The target is a bacterial Pleckstrin homology domain-containing protein: MLLLTLDGEIINLDRMAIIDTASLNVYARQGMGERGIVLGSYDSESRCYDVIANIFDCYRKNEKAYIMPK

The starting binder is a nanobody, numbered sequentially along its chain: EVQLVESGGGLVQPGGSLRLSCAASGGTSDINVMGWFRQAPGKEREFVAAINMDTGSTAYADSVKGRFTISADNSKNTAYLQMNSLKPEDTAVYYCAKFYEGPSIDWGQGTLVTVSS

A model of the two together, with the target as the first chain:
């Protein structure tokens, strides 16, 4: 699934192994111990988890692309 | 409603070049990302290339890297796909795509590209 980050970068989630959150940022990583790409930043941990859940739902449904919400 | 006006395509010999165009008009999205997917007979629609027309950020499928170049003309709200060194496996219907927040995509009508001797 193609993803547009909030910073306007286009990434391919099919090459990512991990999506997680820390410090109110949502990250994608290619593997354990690798630097993350910031997908977006939000005003609460709850919002970050909601966005991660939405990304997972879209990925499971075989959606072709995802634009990170503001 | 967004309207996607596609042009280009056709029949070309292996090693040849084509340029696809897609002009967007209308719509209400603040998001300015456009690209192409392609679908060969009996296969799923696959990603080809995309551009963020505001930042210039690009992404390509591995199968087209180094041969295809996506670009944009923001004054015309138009994306272009320059396809060089075309191969028979590039034969497909190429769909222009405009991306929206979340999983939403608007699709063009499709443009046939045939690479054959």
């Amino acid at each position: 699934m193609l993803l547009l980050t909030l910073d306007g970068e286009i990434i391919n989630l099919d090459r990512m192994a991990i999506i997680d959150t820390a410090s109110l940022n949502v990250y994608a990583r290619q593997g354990m111990g690798e630097r993350g790409i910031v997908l977006g930043s939000y005003d609460s941990e709850s919002r970050c988890y909601d966005v991660i859940a939405n990304i997972f739902d879209c990925y499971r449904k075989n959606e072709k692309a995802y634009i990170m919400p503001k | 409603e967004v309207q996607l006006v596609e042009s280009g395509g056709g029949l070309v010999q292996p090693g040849g070049s084509l340029r696809l165009s897609c002009a967007a008009s209308g719509g209400t999205s603040d998001i300015n990302v456009m690209g192409w997917f392609r679908q060969a007979p009996g296969k799923e629609r696959e990603f080809v290339a995309a551009i963020n027309m505001d930042t210039g950020s690009t992404a390509y499928a591995d199968s087209v890297k180094g041969r295809f170049t996506i670009s944009a003309d923001n004054s015309k709200n138009t994306a272009y796909l320059q396809m060089n060194s075309l191969k028979p496996e590039d034969t497909a219907v190429y769909y222009c795509a405009k991306f929206y927040e979340g999983p939403s995509i608007d699709w063009g009508q499709g443009t046939l590209v045939t690479v054959s001797s």

The site spans two stretches of the target. The binder's CDR2 lies along the strand around target Gly8 and Ile10, while CDR3 meets the segment from target Glu63 to Lys70. All structures and effects here come from computation, and none is measured. Each round makes substitutions in the parent, the best binder so far.

Would M53A with A59Y, both in CDR2, be expected to mature affinity? Met53 has no steady contact, and Ala59 rests on target Ile10. Yes, predicted affinity improves, and this becomes the parent. Ala53 makes no steady contact either, but Tyr59 covers target Leu2, Ile10 and Asn12 and hydrogen-bonds to Asn12. A ring that reaches both nonpolar and polar neighbours is the likelier source of the gain.

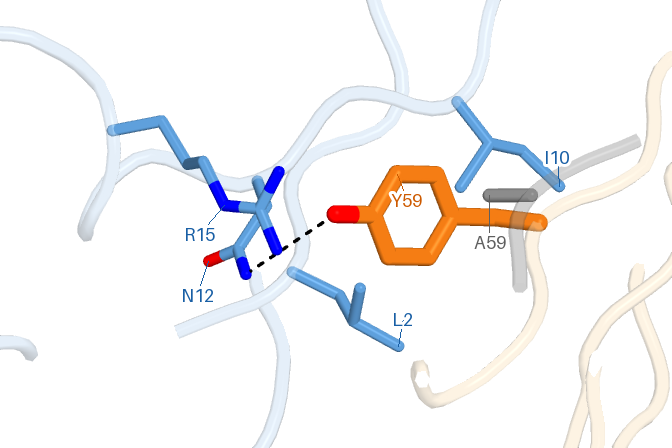
A59Y is shown beside target Leu2, Ile10, Asn12 and Arg15, with the old side chain gray, the new one orange and target residues blue. Here and below, any dashes link polar atoms that lie close in one sampled model; the text follows the consensus of the predictions, so the two can differ.

If E101F and G102M are made in CDR3, is the modelled binder stronger or weaker? Glu101 touches target Pro69 and hydrogen-bonds to the Lys70 backbone, while Gly102 pairs backbones with target Ile67. Much weaker in the prediction, so the parent stays. No reliable binding arrangement emerges. Two bulky side chains may keep the loop from lying against the target.

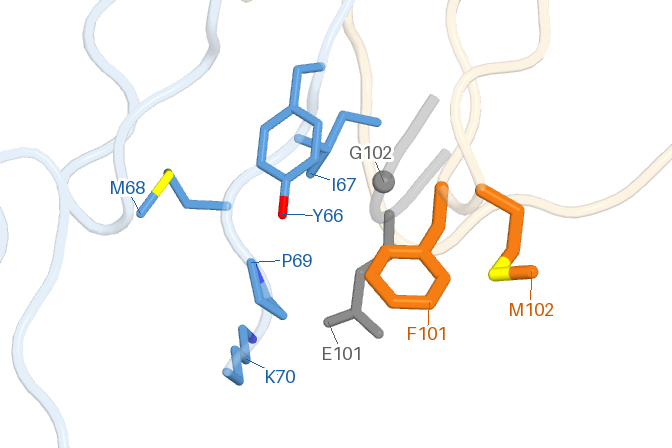
E101F and G102M are shown near target Ile67, Pro69 and Lys70.

Say we put A50P and D54E into CDR2, where Ala50 grazes target Leu2 and Ile10 and Asp54 has no steady partner. Gain, loss or no real change in predicted binding? A large gain, and both are carried forward. Pro50 sits against Leu2 and Ile10, while Glu54 stays unengaged. Binder Arg45 and Trp107 now reach target Lys64, though Glu101 loses its hydrogen bond. Proline's compact ring plausibly fills a nonpolar gap, but it is not tested alone.

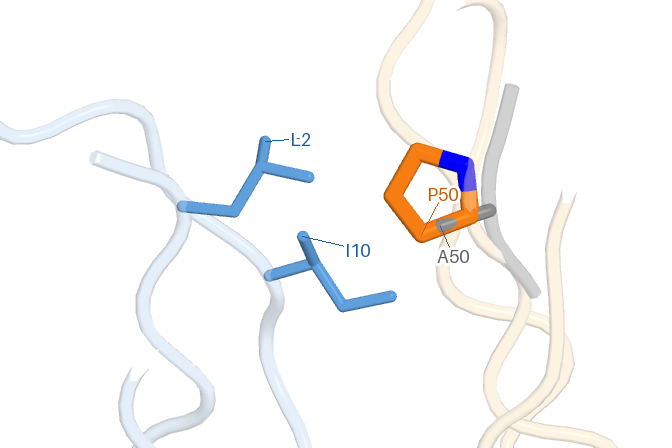
A50P is shown beside target Leu2 and Ile10.

With S57F and Y100M, is the binder predicted to become less sticky? Ser57 in CDR2 hydrogen-bonds to the backbone of target Ile10, and Tyr100 in CDR3 only brushes target Ile67. Yes, far less sticky in the model, and the pair is dropped. Met100 remains peripheral. Phe57 lies on target Gly8 and Glu9 but cannot replace the hydroxyl's bond, and binder Asn52 and Thr55 also lose contacts. The ring probably displaces CDR2.

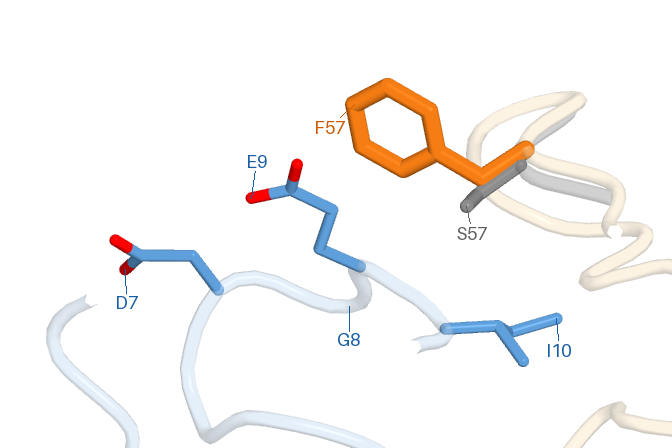
S57F is shown along target Asp7 to Ile10.

Would Y59N with F99L count as affinity maturation in the model? Tyr59 now spans target Ile10, Ile11 and Asn12, and Phe99 in CDR3 lies on target Ala65 and Ile67. No, predicted affinity erodes, and the parent holds. Leu99 keeps both partners, while Asn59 touches only Ile10, adding a hydrogen bond to its backbone. That bond seemingly cannot repay the lost aromatic surface.

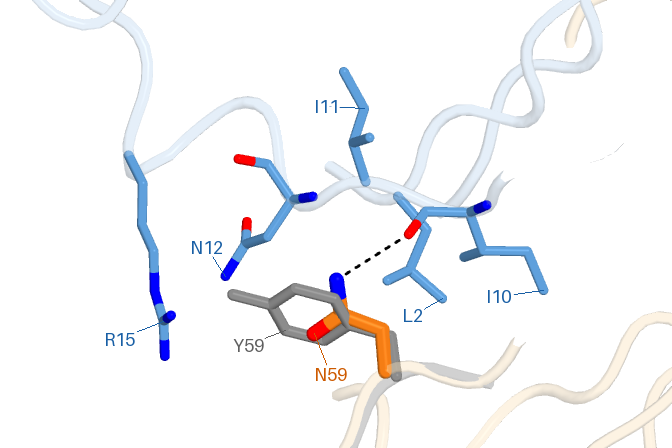
Y59N is shown with target Ile10, Ile11 and Asn12.

Do I31T and Y59A give a stronger or weaker predicted binder? Ile31 in CDR1 leans on target Ile67, and Tyr59 covers the target's Ile10 strand. Weaker, so neither is kept. Thr31 hardly reaches Ile67, and Ala59 hardly reaches Ile10. Both shed nonpolar surface, and either could account for the decline.

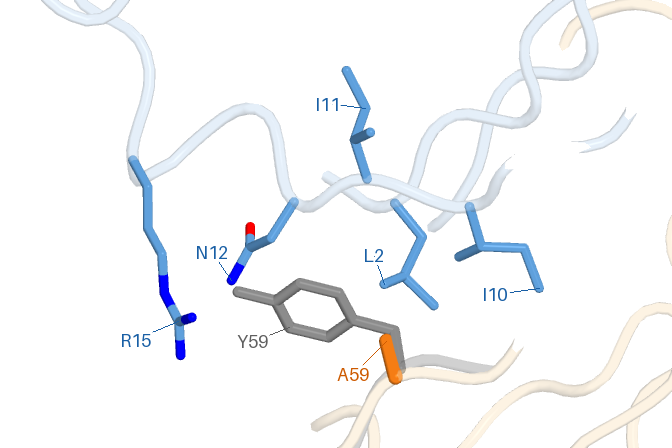
Y59A is shown facing target Leu2 and Ile10 to Asn12.

Suppose we make I51V and Y59G in CDR2, where Ile51 skims target Ile10 and Tyr59 lies across Ile10 to Asn12. Does computed binding rise, fall or hold? It falls sharply, and the parent is retained. Val51 behaves like isoleucine, but Gly59 has no steady contact and binder Asn52 leaves target Leu4. Glycine probably both strips away packing and loosens the strand.

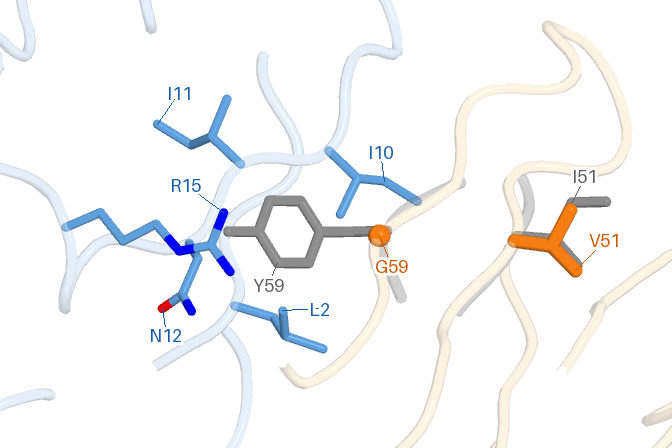
Y59G and I51V are shown near target Leu2, Ile10 and Asn12.

Do I31M and I51L make the modelled binder less sticky? Ile31 contacts target Ile67, and Ile51 sits at the fringe of target Ile10. No, it is predicted to be about equally sticky, and the parent stays. Met31 and Leu51 reproduce those contacts, although binder Val33 slips off target Leu4 and Tyr59 off Ile10. These similarly sized nonpolar replacements appear tolerable together.

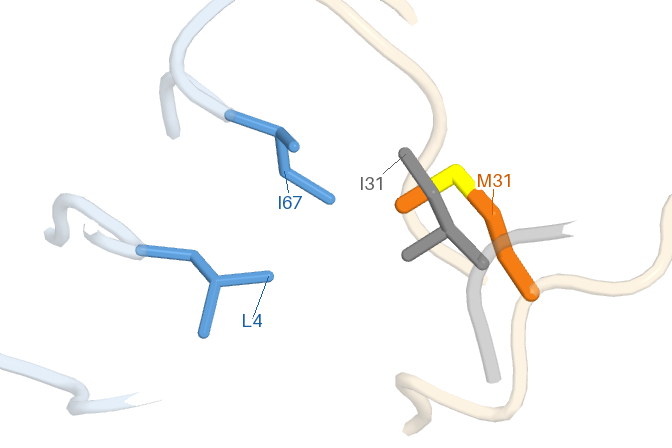
I31M is shown with target Leu4 and Ile67.

Is S57N with Y100L predicted to mature affinity? Ser57 bonds to the target Ile10 backbone, and Tyr100 grazes target Ile67. No, modelled affinity declines, and both are set aside. Leu100 stays marginal, and Asn57 bonds to the target Gly8 backbone instead. Binder Thr55 loses its own bond there, and Asn52 loses target Leu4. As with phenylalanine, something larger than serine may crowd the loop, though position 100 changes in both rounds.

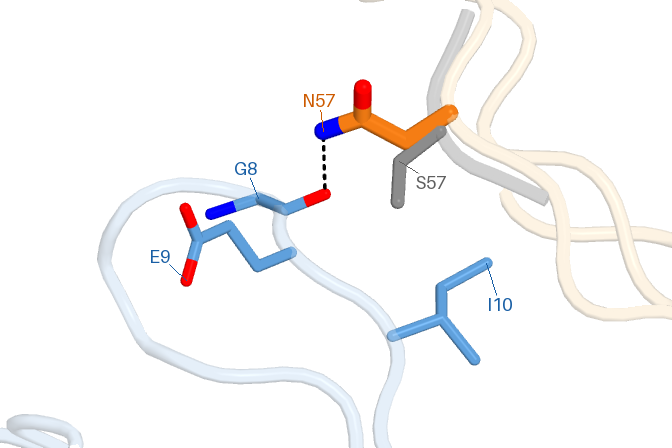
S57N is shown beside target Gly8, Glu9 and Ile10.

If Y59A is paired with E101D, should we expect a stronger or weaker binder? Tyr59 covers target Ile10 to Asn12, and Glu101 touches target Pro69. Far weaker by prediction, leaving the parent in place. The model finds no dependable pose. Ala59 costs less when paired with I31T, so shortening Glu101 may add to the damage.

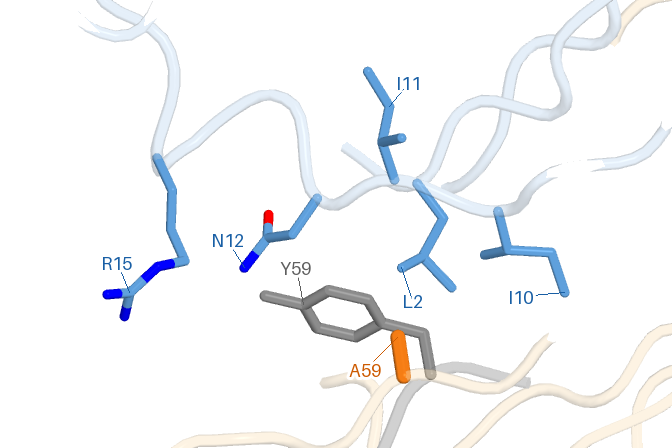
Y59A is shown near target Ile10, Asn12 and Arg15.

Say we introduce P50L and Y59I, replacing the proline on target Leu2 and Ile10 and the tyrosine on Ile10 to Asn12. Predicted gain, loss or neither? A heavy loss, and the pair is discarded. With the binder's placement uncertain, contacts cannot explain it. Both newcomers are hydrophobic, which suggests that shape matters here as well.

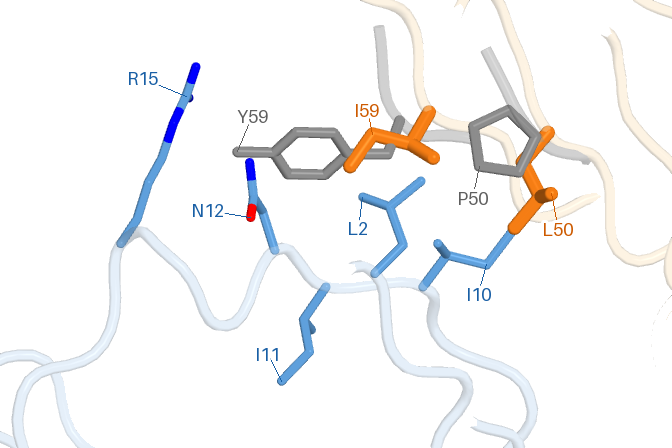
Y59I and P50L are shown around target Leu2, Ile10 and Asn12.

With T55A and G102E, does predicted stickiness drop? Thr55 in CDR2 touches target Gly8 and bonds to its backbone, while Gly102 bonds to the target Ile67 backbone. Yes, it drops steeply, and the parent stands. Ala55 keeps the touch without the bond, and Glu102 has no steady contact. Binder Phe99 and Glu101 also lose target Ile67 and Pro69 respectively, suggesting that a side chain at 102 lifts CDR3 away.

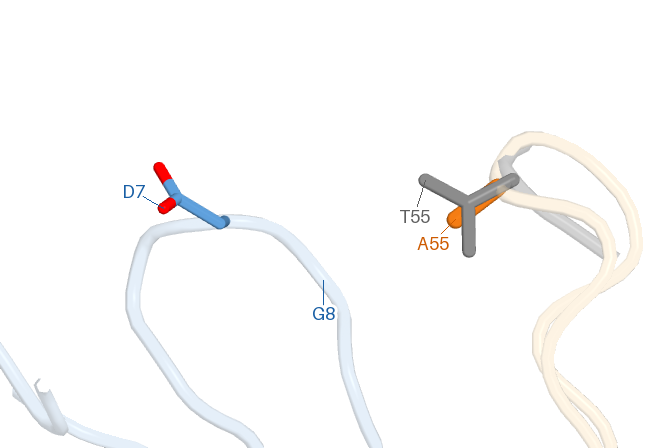
T55A is shown next to target Asp7 and Gly8.

Would the model treat I31L with Y100L as affinity-maturing? Ile31 rests on target Ile67, which Tyr100 only skims. No, predicted affinity erodes, so the parent is unchanged. Leu31 reaches target Leu4 as well as Ile67, and Leu100 remains marginal, but binder Asn52 loses Leu4 and Trp107 loses target Lys64. Leu31 may compete with Asn52, or Tyr100 may support its own loop; the contacts do not settle which.

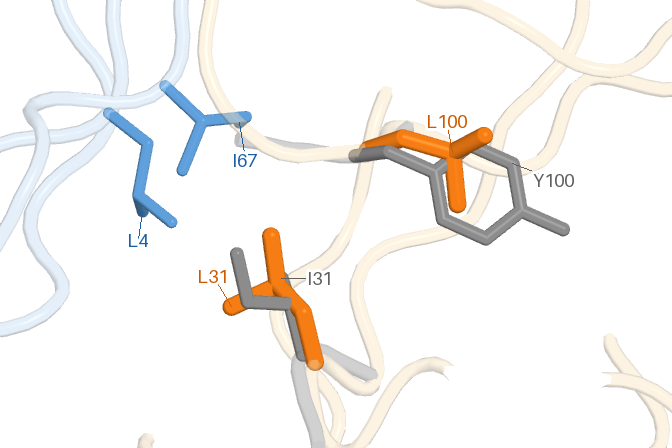
I31L and Y100L are shown with target Leu4 and Ile67.

Is a binder with Y59S and P103Y computed to be stronger or weaker? Tyr59 lies on target Ile10 to Asn12, and Pro103 in CDR3 nestles among target Cys58, Glu63 and Tyr66. Much weaker in the model, and neither is adopted. No trustworthy complex is predicted. Serine gives up the broad ring, while tyrosine may be too large for proline's niche.

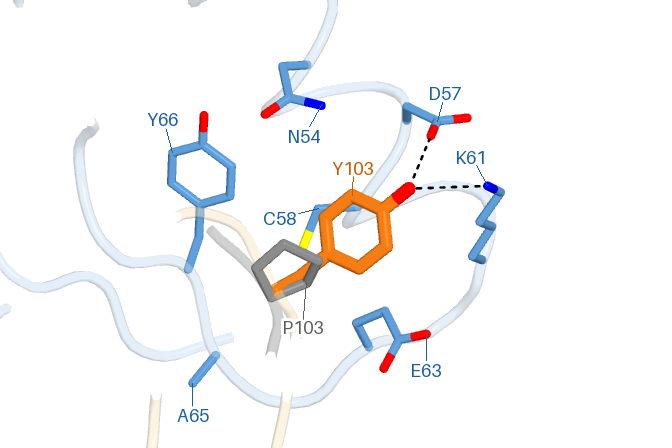
P103Y is shown among target Cys58, Glu63 and Tyr66.

Suppose we engineer V33L and T55K, where Val33 in CDR1 contacts target Leu4 and Thr55 bonds to the target Gly8 backbone. Gain, loss or no real change in modelled binding? A gain, making this the new parent. Leu33 keeps Leu4. Lys55 rests on Gly8, forms a salt bridge with target Asp7 and bonds to its backbone. Binder Ser57 shifts its bond to Gly8, and Ile31 releases target Ile67. The charge pair is a plausible cause, though Leu33 may contribute.

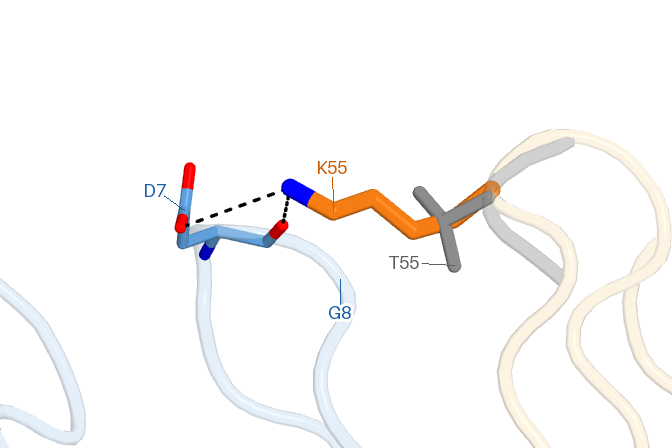
T55K is shown beside target Asp7 and Gly8.

Are F99M and I105W in CDR3 expected to make the binder less sticky? Phe99 covers target Ala65 and Ile67, and Ile105 touches target Lys64 and Ala65. Yes, much less sticky by prediction, so the parent remains. The model cannot place this variant with confidence. Losing a rigid ring while adding a large one nearby may spoil the fit over Ala65.

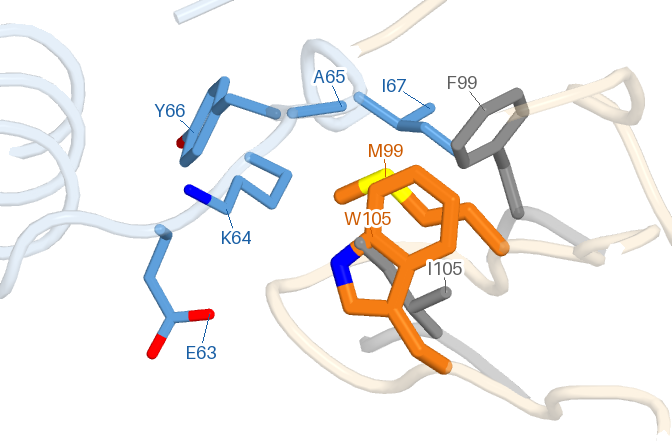
F99M and I105W are shown along target Glu63 to Ile67.

Would G102N with P103E improve predicted affinity? Gly102 pairs with the target Ile67 backbone, and Pro103 fits against target Cys58, Glu63 and Tyr66. No, it erodes badly, and both are rejected. Asn102 has no steady contact, and Glu103 keeps Cys58 but sits near the negative Glu63. Binder Glu44 also loses its links to target Asn62 and Lys64. Repulsion and an altered loop shape probably combine.

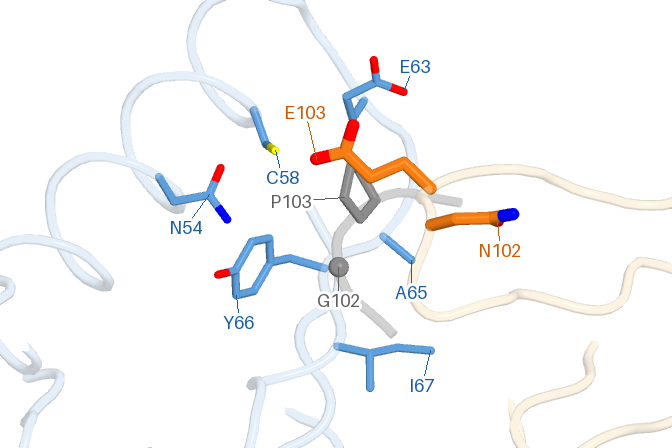
P103E and G102N are shown near target Cys58, Glu63, Tyr66 and Ile67.

If Y59E and I105R are made, is the predicted binder stronger or weaker? Tyr59 spans target Ile10 to Asn12, and Ile105 lies on target Lys64 and Ala65. Far weaker, and the parent is kept. Glu59 retains Ile10 and forms a salt bridge with target Arg15, while Arg105 forms one with target Glu63. These charge pairs apparently cannot make up for the packing they replace.

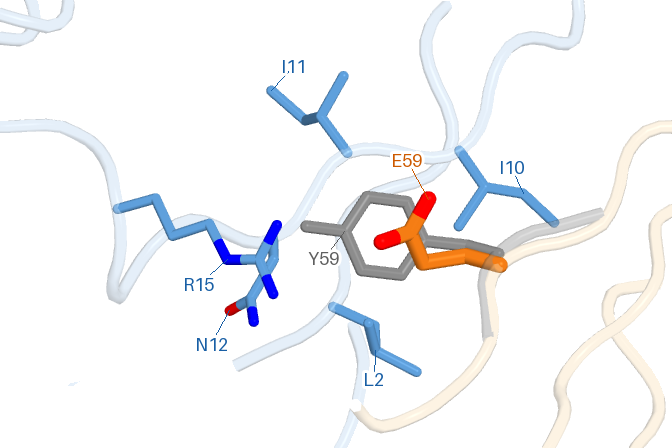
Y59E is shown with target Ile10, Asn12 and Arg15.

The best design carries V33L, A50P, M53A, D54E, T55K and A59Y, and is predicted to bind far better than the start, with a confidently modelled interface: EVQLVESGGGLVQPGGSLRLSCAASGGTSDINLMGWFRQAPGKEREFVAPINAEKGSTYYADSVKGRFTISADNSKNTAYLQMNSLKPEDTAVYYCAKFYEGPSIDWGQGTLVTVSS

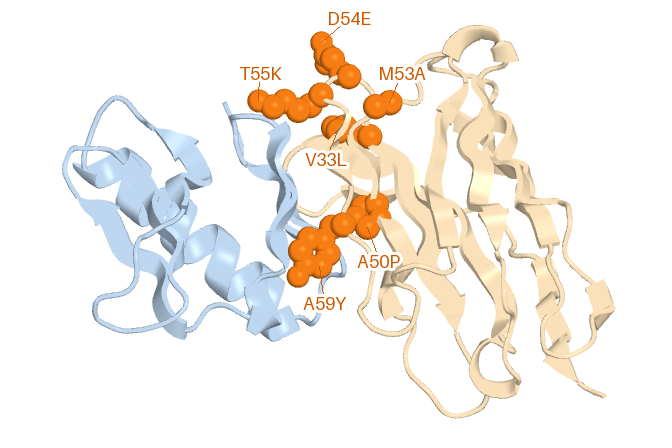
The whole final complex shows the target in pale blue and the binder in pale orange, with side chains that differ from the start as orange spheres.

Substitutions come in pairs, so preferences at single positions are inferences. Over target Leu2, Leu4 and Ile10 to Asn12, the predictions favor close packing by the binder: compact Pro50, broad aromatic Tyr59 and an aliphatic residue at 33. Along target Asp7 and Gly8, they favor positive Lys55, with Asn52 and small Ser57 bonding to the backbone.

On the target's other stretch, they favor keeping binder Gly102 for backbone pairing with Ile67, Pro103 against Cys58 and Tyr66, nonpolar Phe99 and Ile105 over Ala65, and Glu101 by Pro69. The binder's framework adds Phe37, Glu44, Arg45 and Trp107 around target Lys64. The predictions argue against shrinking Tyr59, enlarging Ser57 or Gly102, putting a negative charge near target Glu63, and trading good packing for salt bridges.